A tyrosine sat among valine, phenylalanine and cysteine side chains on one helical face of the target, a four helix bundle protein from Chitinophagaceae. Together with a pair of leucines, they formed a largely nonpolar patch bordered by arginines and lysines. A 65-residue minibinder was modelled against this patch and varied one mutant at a time, with the best design so far serving as the parent sequence.

Target sequence: MFLKLNHQKLDVYDASQRLVFECYKLCKSLPPEERFGMISQVRRAALSIHLNISEGASRKSQTERKRYYEIARGSIVELDASLDVANSLNYIRKEDISDLGKAIIRCFQILSGLMR

Starting binder: MVDLPPEEIGKRFIETVAESPEKAFKIFKKVLAQVNSKEEIFGYVLKHGNKEAMELFFDVLLDVN

A model of the two together, with the target as the first chain:
């Protein structure tokens, strides 16, 4: 029980670091005119995910941890929605961002487990 | 600086941001263009930096070709 929870906290932290790096790679594929639009939005969502996961991991109270993890998970949903828009605008193809997709799914699944 | 370990590059980035974000941007744009360890360096900044350092590192990476 305790070892499983500790592994999940480490796993989600590592996944969030990977997610941030994958978001940077995504942003390199976006056109420069999106610098203050979609690029700014993706950057903020990515850092929000990582910062809130890091903050939640430092909390001893389960109630406090859940609060931060909820924010992080909401930011993941916002990021995923931004990817839908990027795809609709033909900035990206889904197959070209599969590593980001894996990181998104991984973070979302672990956070959902930690919040139960 | 480009031949330093990723964690030392990350440490120097964080220190330079604390001194002058503009200096950090100029210096590390050149450094990051020349290294293959961008992900490891970013990992160090994400682990040890404050929000300003994380945001600036992301922006430096965006500016690097």
């Amino acid at each position: 029980m305790f070892l499983k929870l500790n592994h999940q906290k480490l796993d989600v932290y590592d996944a969030s670091q990977r997610l941030v790096f994958e978001c940077y790679k995504l942003c390199k594929s976006l056109p420069p005119e999106e610098r203050f639009g979609m690029i700014s939005q993706v950057r903020r969502a990515a850092l929000s995910i990582h910062l809130n996961i890091s903050e939640g991991a430092s909390r001893k109270s389960q109630t406090e941890r859940k609060r931060y993890y909820e924010i992080a998970r909401g930011s993941i949903v916002e990021l995923d929605a931004s990817l839908d828009v990027a795809n609709s605008l033909n900035y990206i193809r889904k197959e070209d961002i599969s590593d980001l997709g894996k990181a998104i799914i991984r973070c979302f699944q672990i956070l959902s487990g930690l919040m139960r | 600086m480009v031949d330093l370990p990723p964690e030392e590059i990350g440490k120097r980035f964080i220190e330079t941001v604390a001194e002058s974000p503009e200096k950090a941007f100029k210096i590390f744009k050149k450094v990051l263009a020349q290294v293959n360890s961008k992900e490891e360096i970013f990992g160090y900044v994400l682990k040890h930096g404050n929000k300003e350092a994380m945001e600036l590192f992301f922006d430096v990476l965006l500016d690097v070709n």

All structures and effects described here came from computational prediction, and none was checked by experiment.

The starting binder met the target mainly through its third and fourth helices. Helix 3 lay against target Gln17, Arg18, Val20, Phe21 and His50. Helix 4 ran from target Leu51 and Leu47 past that tyrosine, Tyr24, to Cys27 and Lys28.

The first mutant, Leu46His, replaced a helix 3 leucine that rested on target Gln17, Val20 and His50 and shared a backbone hydrogen bond with His50. It ranked far lower than the parent sequence, and the binder could no longer be placed reliably. A polar, rigid ring was probably a poor substitute for leucine beside the target's valine.

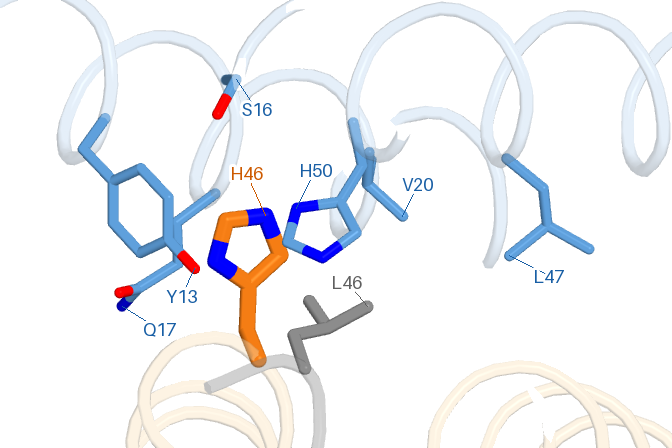
Leu46His is shown with the old side chain in gray, the new one in orange and target residues, including Gln17, Val20 and His50, in blue. Only one of the repeated predictions is pictured each time, with dashes for its possible hydrogen bonds; the text goes by what most predictions agree on, which may be fewer bonds.

Val17Ala/Asn50Ser altered a residue in helix 1 and another in a loop, neither in steady contact with the target. The modelled interface improved, and this mutant became the parent sequence. The new residues made no lasting contact either, so the contacts did not explain the gain. One or both substitutions may have acted through the binder's own fold.

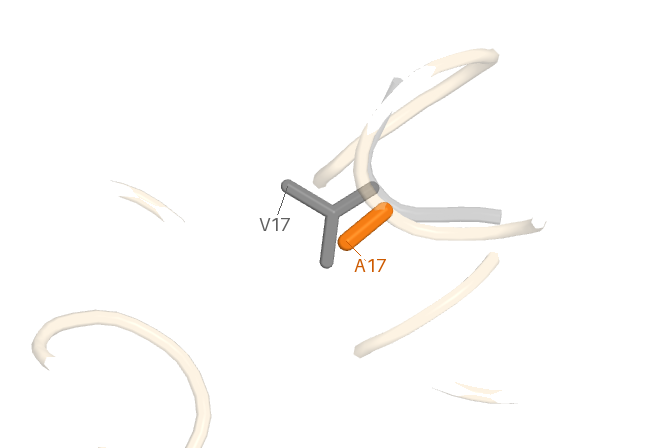
Val17Ala is shown on the binder, with no target residue near enough to draw.

Glu39Leu/Lys47Arg changed two helix 3 residues. Glu39 had formed a salt bridge with target Arg18 and leaned on Phe21, while Lys47 only grazed target Tyr13 and Gln17. The pair was expected to reduce affinity. Leu39 settled against target Phe21 and Tyr24, and Arg47 against Tyr13, but the salt bridge was gone, and binder Gly43 and Leu46 both let go of Gln17. The added packing apparently did not make up for those losses.

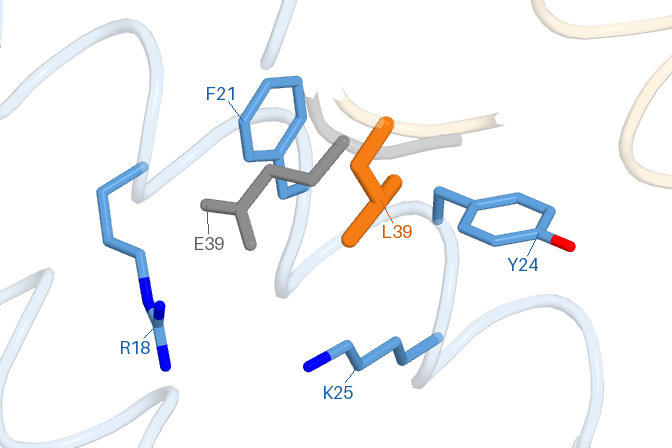
Glu39Leu appears beside target Arg18, Phe21, Tyr24 and Lys25.

In Phe42Asn/Leu61Gln, polar amides replaced a phenylalanine that touched target Val20 and a leucine that touched target Tyr24. The modelled interface deteriorated sharply. Gln61 still reached Tyr24, whereas Asn42 met target Phe21 instead of Val20. Amides are costly to bury without hydrogen-bonding partners, which could account for the drop, though the two substitutions could not be judged separately.

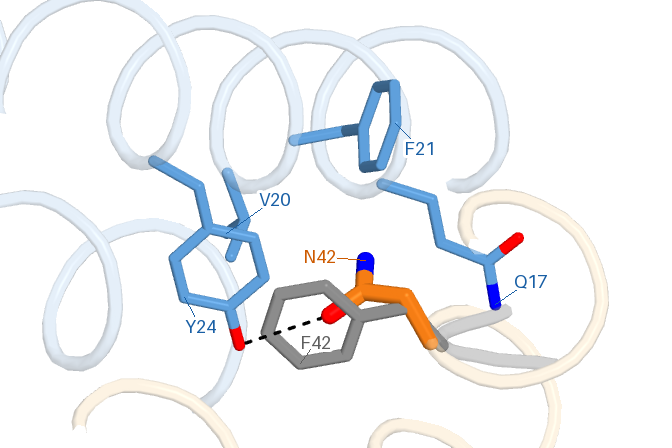
Phe42Asn is drawn with target Gln17, Val20, Phe21 and Tyr24.

Leu61Ile exchanged the leucine on target Tyr24 for its isomer. The ranking was essentially unchanged, and the parent sequence was kept. Ile61 held the same contact, binder Leu62 also reached Tyr24, and binder Glu55 gained a backbone hydrogen bond to target Arg43. Either branching pattern seemed able to cover the tyrosine, and the extra contacts brought no clear benefit.

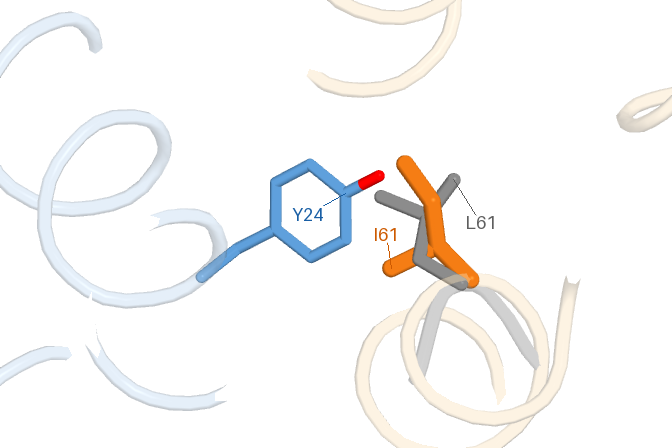
Leu61Ile is shown against target Tyr24.

Lys51Leu/Asn65Trp replaced a helix 4 lysine that lay against the target's Leu51, along with the binder's terminal asparagine, which just brushed target Lys28. This mutant ranked much lower. It had no dependable binding geometry from which to read contacts. Both substitutions put hydrophobic groups at the margins of the interface, where polar residues may have been better suited.

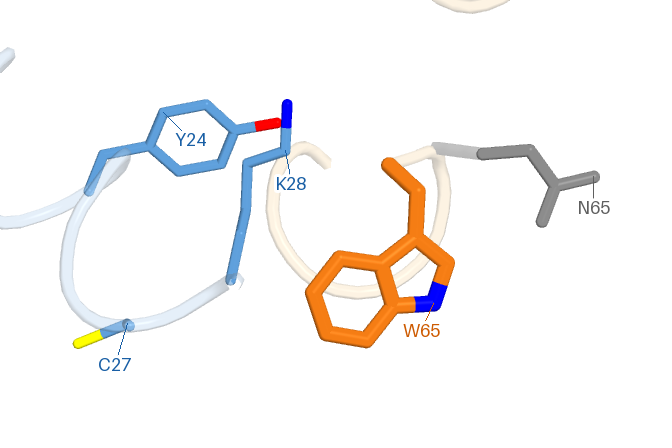
Asn65Trp appears with target Tyr24, Cys27 and Lys28.

Asn65Tyr changed only that terminal residue, with its glancing contact to target Lys28. It was expected to reduce affinity greatly, and the binder's position again became uncertain. So faint an original contact did not explain so large an effect, although both mutants at this position were consistent with a terminus that tolerated bulky aromatic rings poorly.

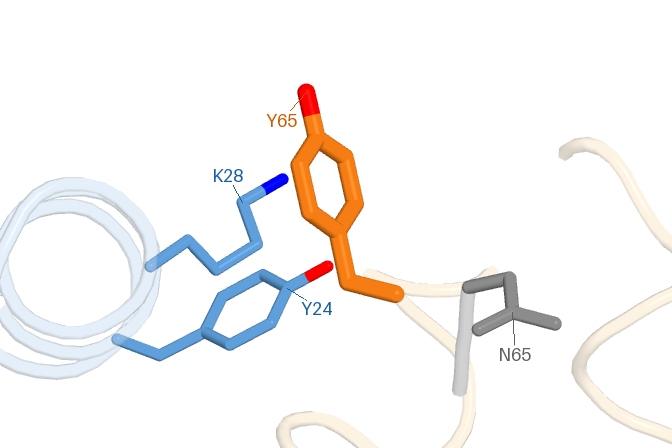
Asn65Tyr is drawn near target Tyr24 and Lys28.

Lys29Ala/Phe58Trp combined a helix 2 position that had no steady target contact with one at the center of the interface, where Phe58 nestled among target Val20, Tyr24, Cys27 and Arg43. The modelled interface deteriorated badly. Trp58 kept those partners and added target Cys23 and Ala46, while binder Glu55 lost touch with target Leu47. The larger ring may have shifted helix 4 despite touching more of the target, but a contribution from Lys29Ala could not be excluded.

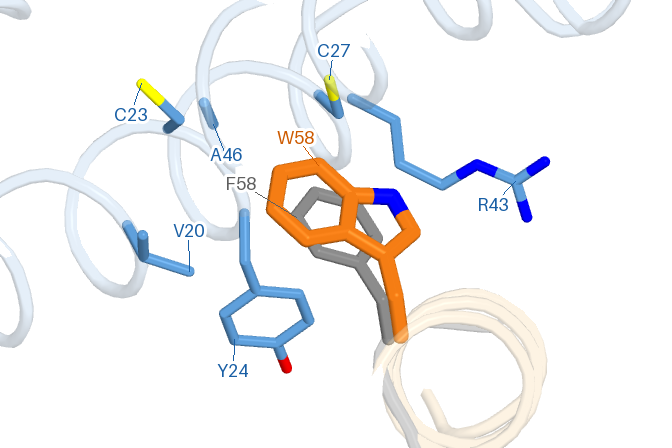
Phe58Trp is shown among target Val20, Cys23, Tyr24, Cys27, Arg43 and Ala46.

Gly43His/Leu61Phe enlarged a glycine that made a backbone hydrogen bond to target Gln17 and the leucine on target Tyr24. A large reduction in affinity was predicted. His43 kept the hydrogen bond and pressed against Gln17, and Phe61 spread across target Phe21, Tyr24, Lys25 and Lys28. Elsewhere, binder Leu46 lost its hydrogen bond to target His50, Met54 left that histidine, and Phe58 left Val20. Extra bulk at either position may have tilted the binder away from its original seat.

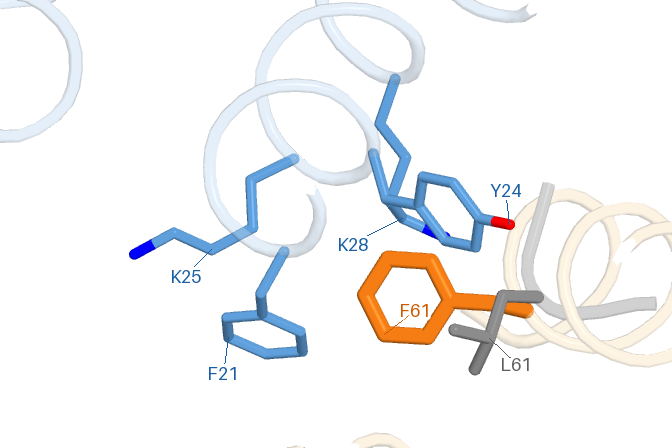
Leu61Phe appears alongside target Phe21, Tyr24, Lys25 and Lys28.

Glu39Asp/Leu62Phe shortened the acid that engaged target Arg18 and Phe21, and put a ring in place of the leucine on target Cys27. The mutant ranked far below the parent sequence and yielded no trustworthy arrangement of the complex. Aspartate may have lacked the reach for Arg18, phenylalanine may have crowded the surface around Cys27, or both.

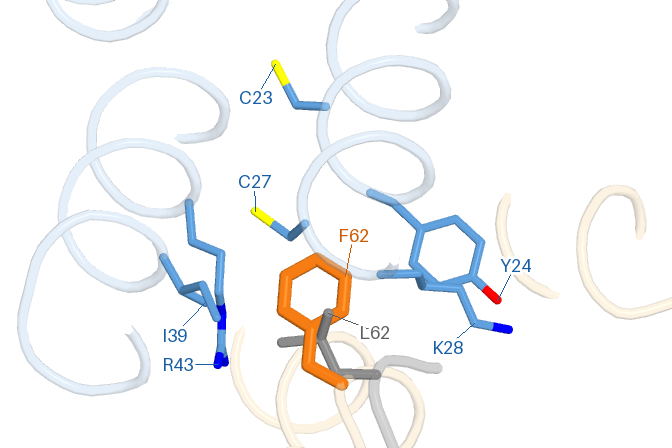
Leu62Phe is drawn with target residues including Tyr24, Cys27, Lys28 and Ile39.

Phe42Tyr/Glu55Asp added a hydroxyl to the ring on target Val20 and removed a methylene from the glutamate lying on target Leu47. Together they were expected to reduce affinity substantially, and the binding mode was left unresolved. Burying a hydroxyl, or drawing a charge closer to a nonpolar surface, could each have been costly, even though both exchanges are usually considered conservative.

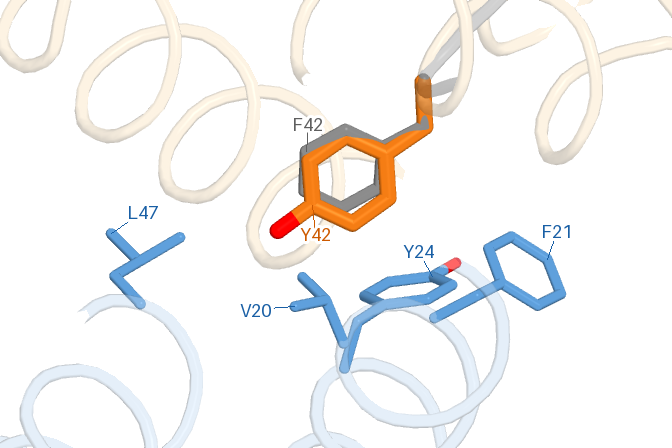
Phe42Tyr is overlaid on the pose of the parent sequence, beside target Val20, Phe21, Tyr24 and Leu47.

Val2Ala/Ala53Thr involved a residue near the binder's amino terminus and one in helix 4, neither of which consistently touched the target. It ranked higher, and both substitutions were carried forward. Ala2 and Thr53 stayed out of the interface, but binder Lys38 now rested on target Phe21, and Glu39 packed against Arg18 in addition to pairing with its charge. An indirect adjustment of helix 3 was a plausible cause, attributable to either substitution or both.

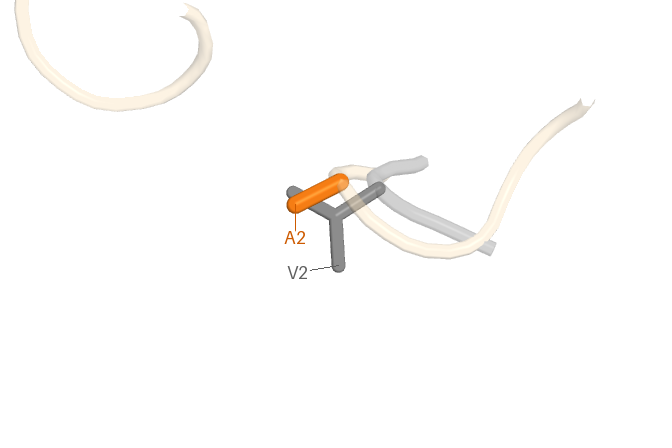
Val2Ala is shown without target residues, as none lay close enough.

Lys51Ala trimmed the lysine that lay along the target's Leu51. The modelled interface deteriorated markedly. Alanine scarcely reached the leucine, and the recently acquired packing of binder Lys38 on Phe21 and Glu39 on Arg18 disappeared. Lysine offers a long hydrocarbon stem with a charged tip that can remain in water, and that combination may have suited this edge of the site better than a purely nonpolar residue.

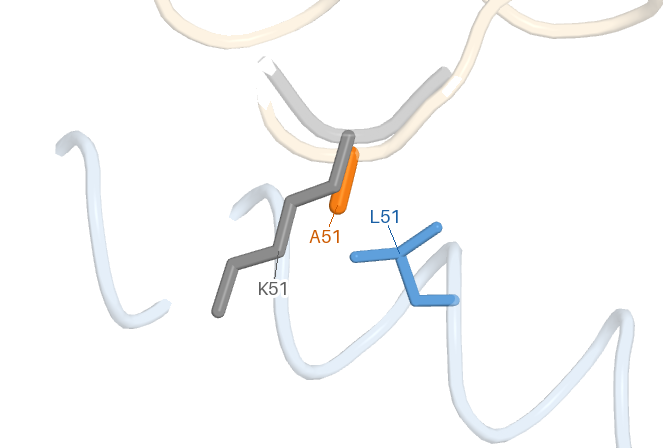
The binder's Lys51Ala is drawn opposite the target's Leu51.

Lys38Ala/Leu61Ile cut back the lysine on target Phe21 and revisited the isoleucine exchange at target Tyr24. It ranked far lower, with no reliable placement of the binder. Because Leu61Ile alone had been neutral in an earlier parent sequence, suspicion fell mainly on Lys38Ala, whose methyl group was probably too short to cover the phenylalanine ring.

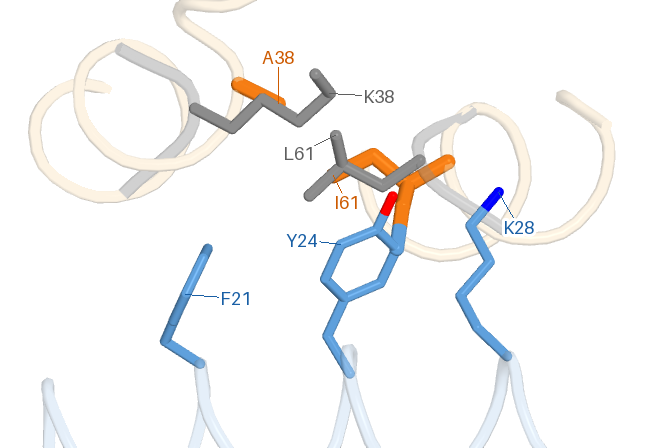
Lys38Ala and Leu61Ile appear with target Phe21, Tyr24 and Lys28.

Glu39Asp/Leu61Ile paired the same exchange at target Tyr24 with a shortening of the glutamate that bridged to target Arg18 and lay against both it and Phe21. Predicted affinity fell steeply, and the complex was too uncertain to inspect. Both mutants containing Asp39 had now fared poorly, suggesting that negative charge alone was insufficient and that glutamate's length mattered too.

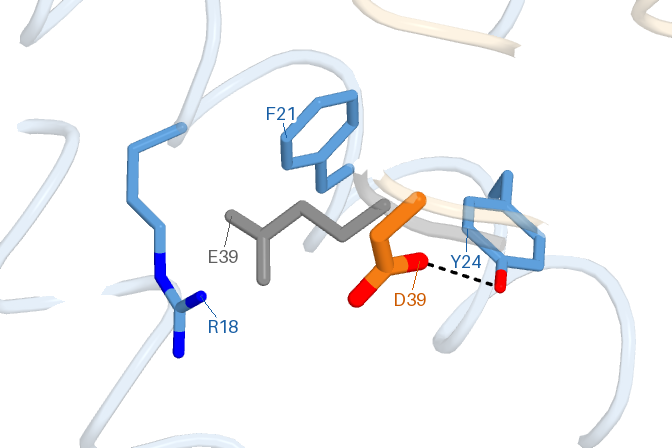
Glu39Asp is shown next to target Arg18, Phe21 and Tyr24.

Val60Thr swapped a methyl for a hydroxyl at a helix 4 position with no persistent target contact. This substitution was expected to enhance affinity and joined the parent sequence. Thr60 also stayed clear of the target, and no change in contacts accounted for the result. A more polar residue of similar shape may simply have suited that side of the helix.

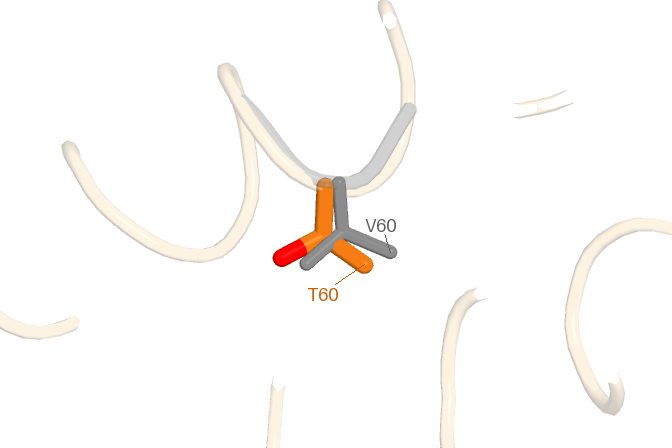
Val60Thr is drawn on the binder, with no target residue in close range.

Lys38Pro/Leu46Asn changed the lysine on target Phe21 and the leucine that spanned target Gln17, Val20 and His50. The modelled interface deteriorated severely, leaving no convincing pose. Proline restricts the backbone and lacks lysine's reach, while asparagine, like histidine before it, brought polarity to position 46. Either could have undermined the contacts of helix 3.

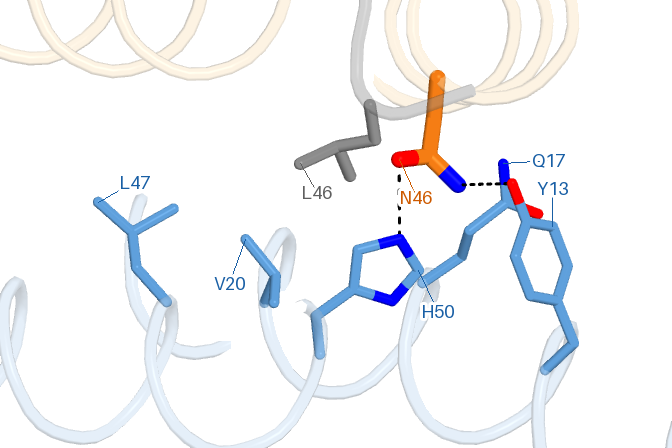
Leu46Asn appears among target Tyr13, Gln17, Val20, Leu47 and His50.

Phe58Gln put a flexible amide in place of the ring surrounded by target Val20, Tyr24, Cys27 and Arg43. The mutant ranked much lower. Gln58 lay against Arg43 and hydrogen-bonded to it but abandoned the other partners. Binder Gly43 also lost its bond to target Gln17, and Met54 its contact with His50. A new polar interaction was apparently poor compensation for vacating a nonpolar hollow.

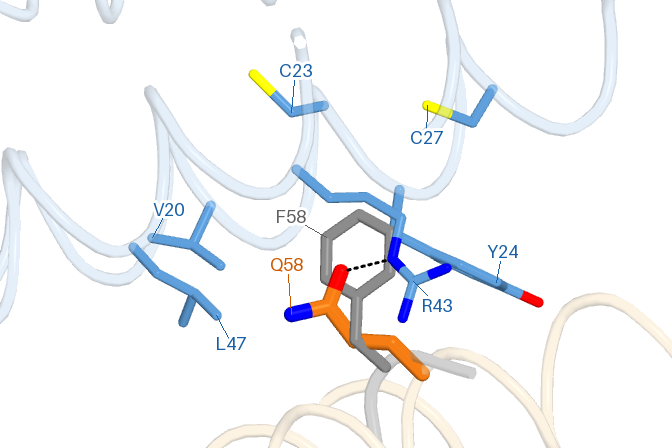
Phe58Gln is shown with target residues including Val20, Tyr24, Cys27 and Arg43.

Asp59Glu lengthened an aspartate that rested on target Arg43 and formed a salt bridge with it. Expected affinity stayed about level, so the substitution was not adopted. Glu59 preserved those interactions and added a salt bridge to target Arg35. Exposed ion pairs compete with water and restrain flexible side chains, which may be why the additional one made little difference.

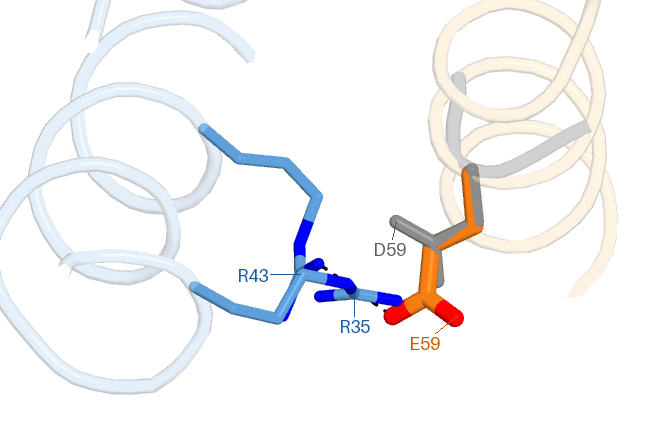
Asp59Glu is drawn with target Arg35 and Arg43.

The best design overall was Val2Ala/Val17Ala/Asn50Ser/Ala53Thr/Val60Thr, which ranked far higher than the starting binder and had a confidently predicted interface.

Final binder: MADLPPEEIGKRFIETAAESPEKAFKIFKKVLAQVNSKEEIFGYVLKHGSKETMELFFDTLLDVN

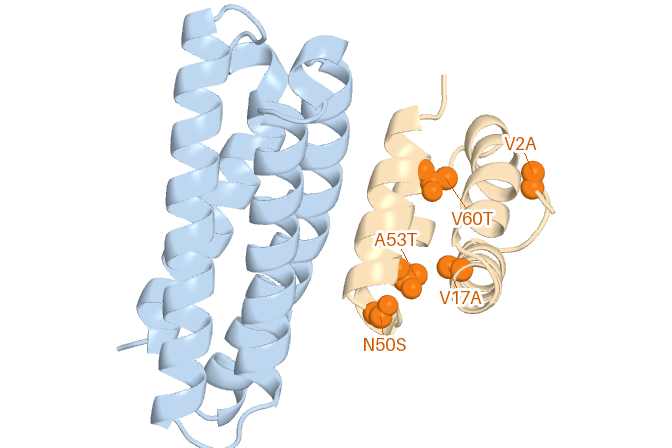
The final complex is shown with the target in pale blue, the binder in pale orange and the side chains that differ from the start as orange spheres.

For this target, the predictions favored a closely fitted nonpolar center. On binder helix 4, that meant phenylalanine at 58 among target Val20, Tyr24, Cys27 and Arg43, with aliphatic residues at 61 and 62 over Tyr24. Met54, which was never varied, covered target Leu47, His50 and Leu51. On helix 3, Phe42 and Leu46 shared target Val20, and Gly43 sat close to Gln17. Around the rim, the predictions favored long charged side chains that also supplied packing: Glu39 against target Arg18, Lys38 on Phe21, Lys51 on Leu51 and Glu55 on Leu47. Either acid served at 59, opposite target Arg43.

The predictions disfavored polar residues in the center, shorter side chains at the rim, larger rings within the interface and an aromatic residue at 65. That evidence was firmest at binder positions 46, 51, 58 and 65, which were each changed alone. Extra contacts were an unreliable guide, and every retained substitution lay at a position without steady target contact. What the predictions favored was preserving the binding face while adjusting the scaffold behind it with small residues such as alanine, serine and threonine.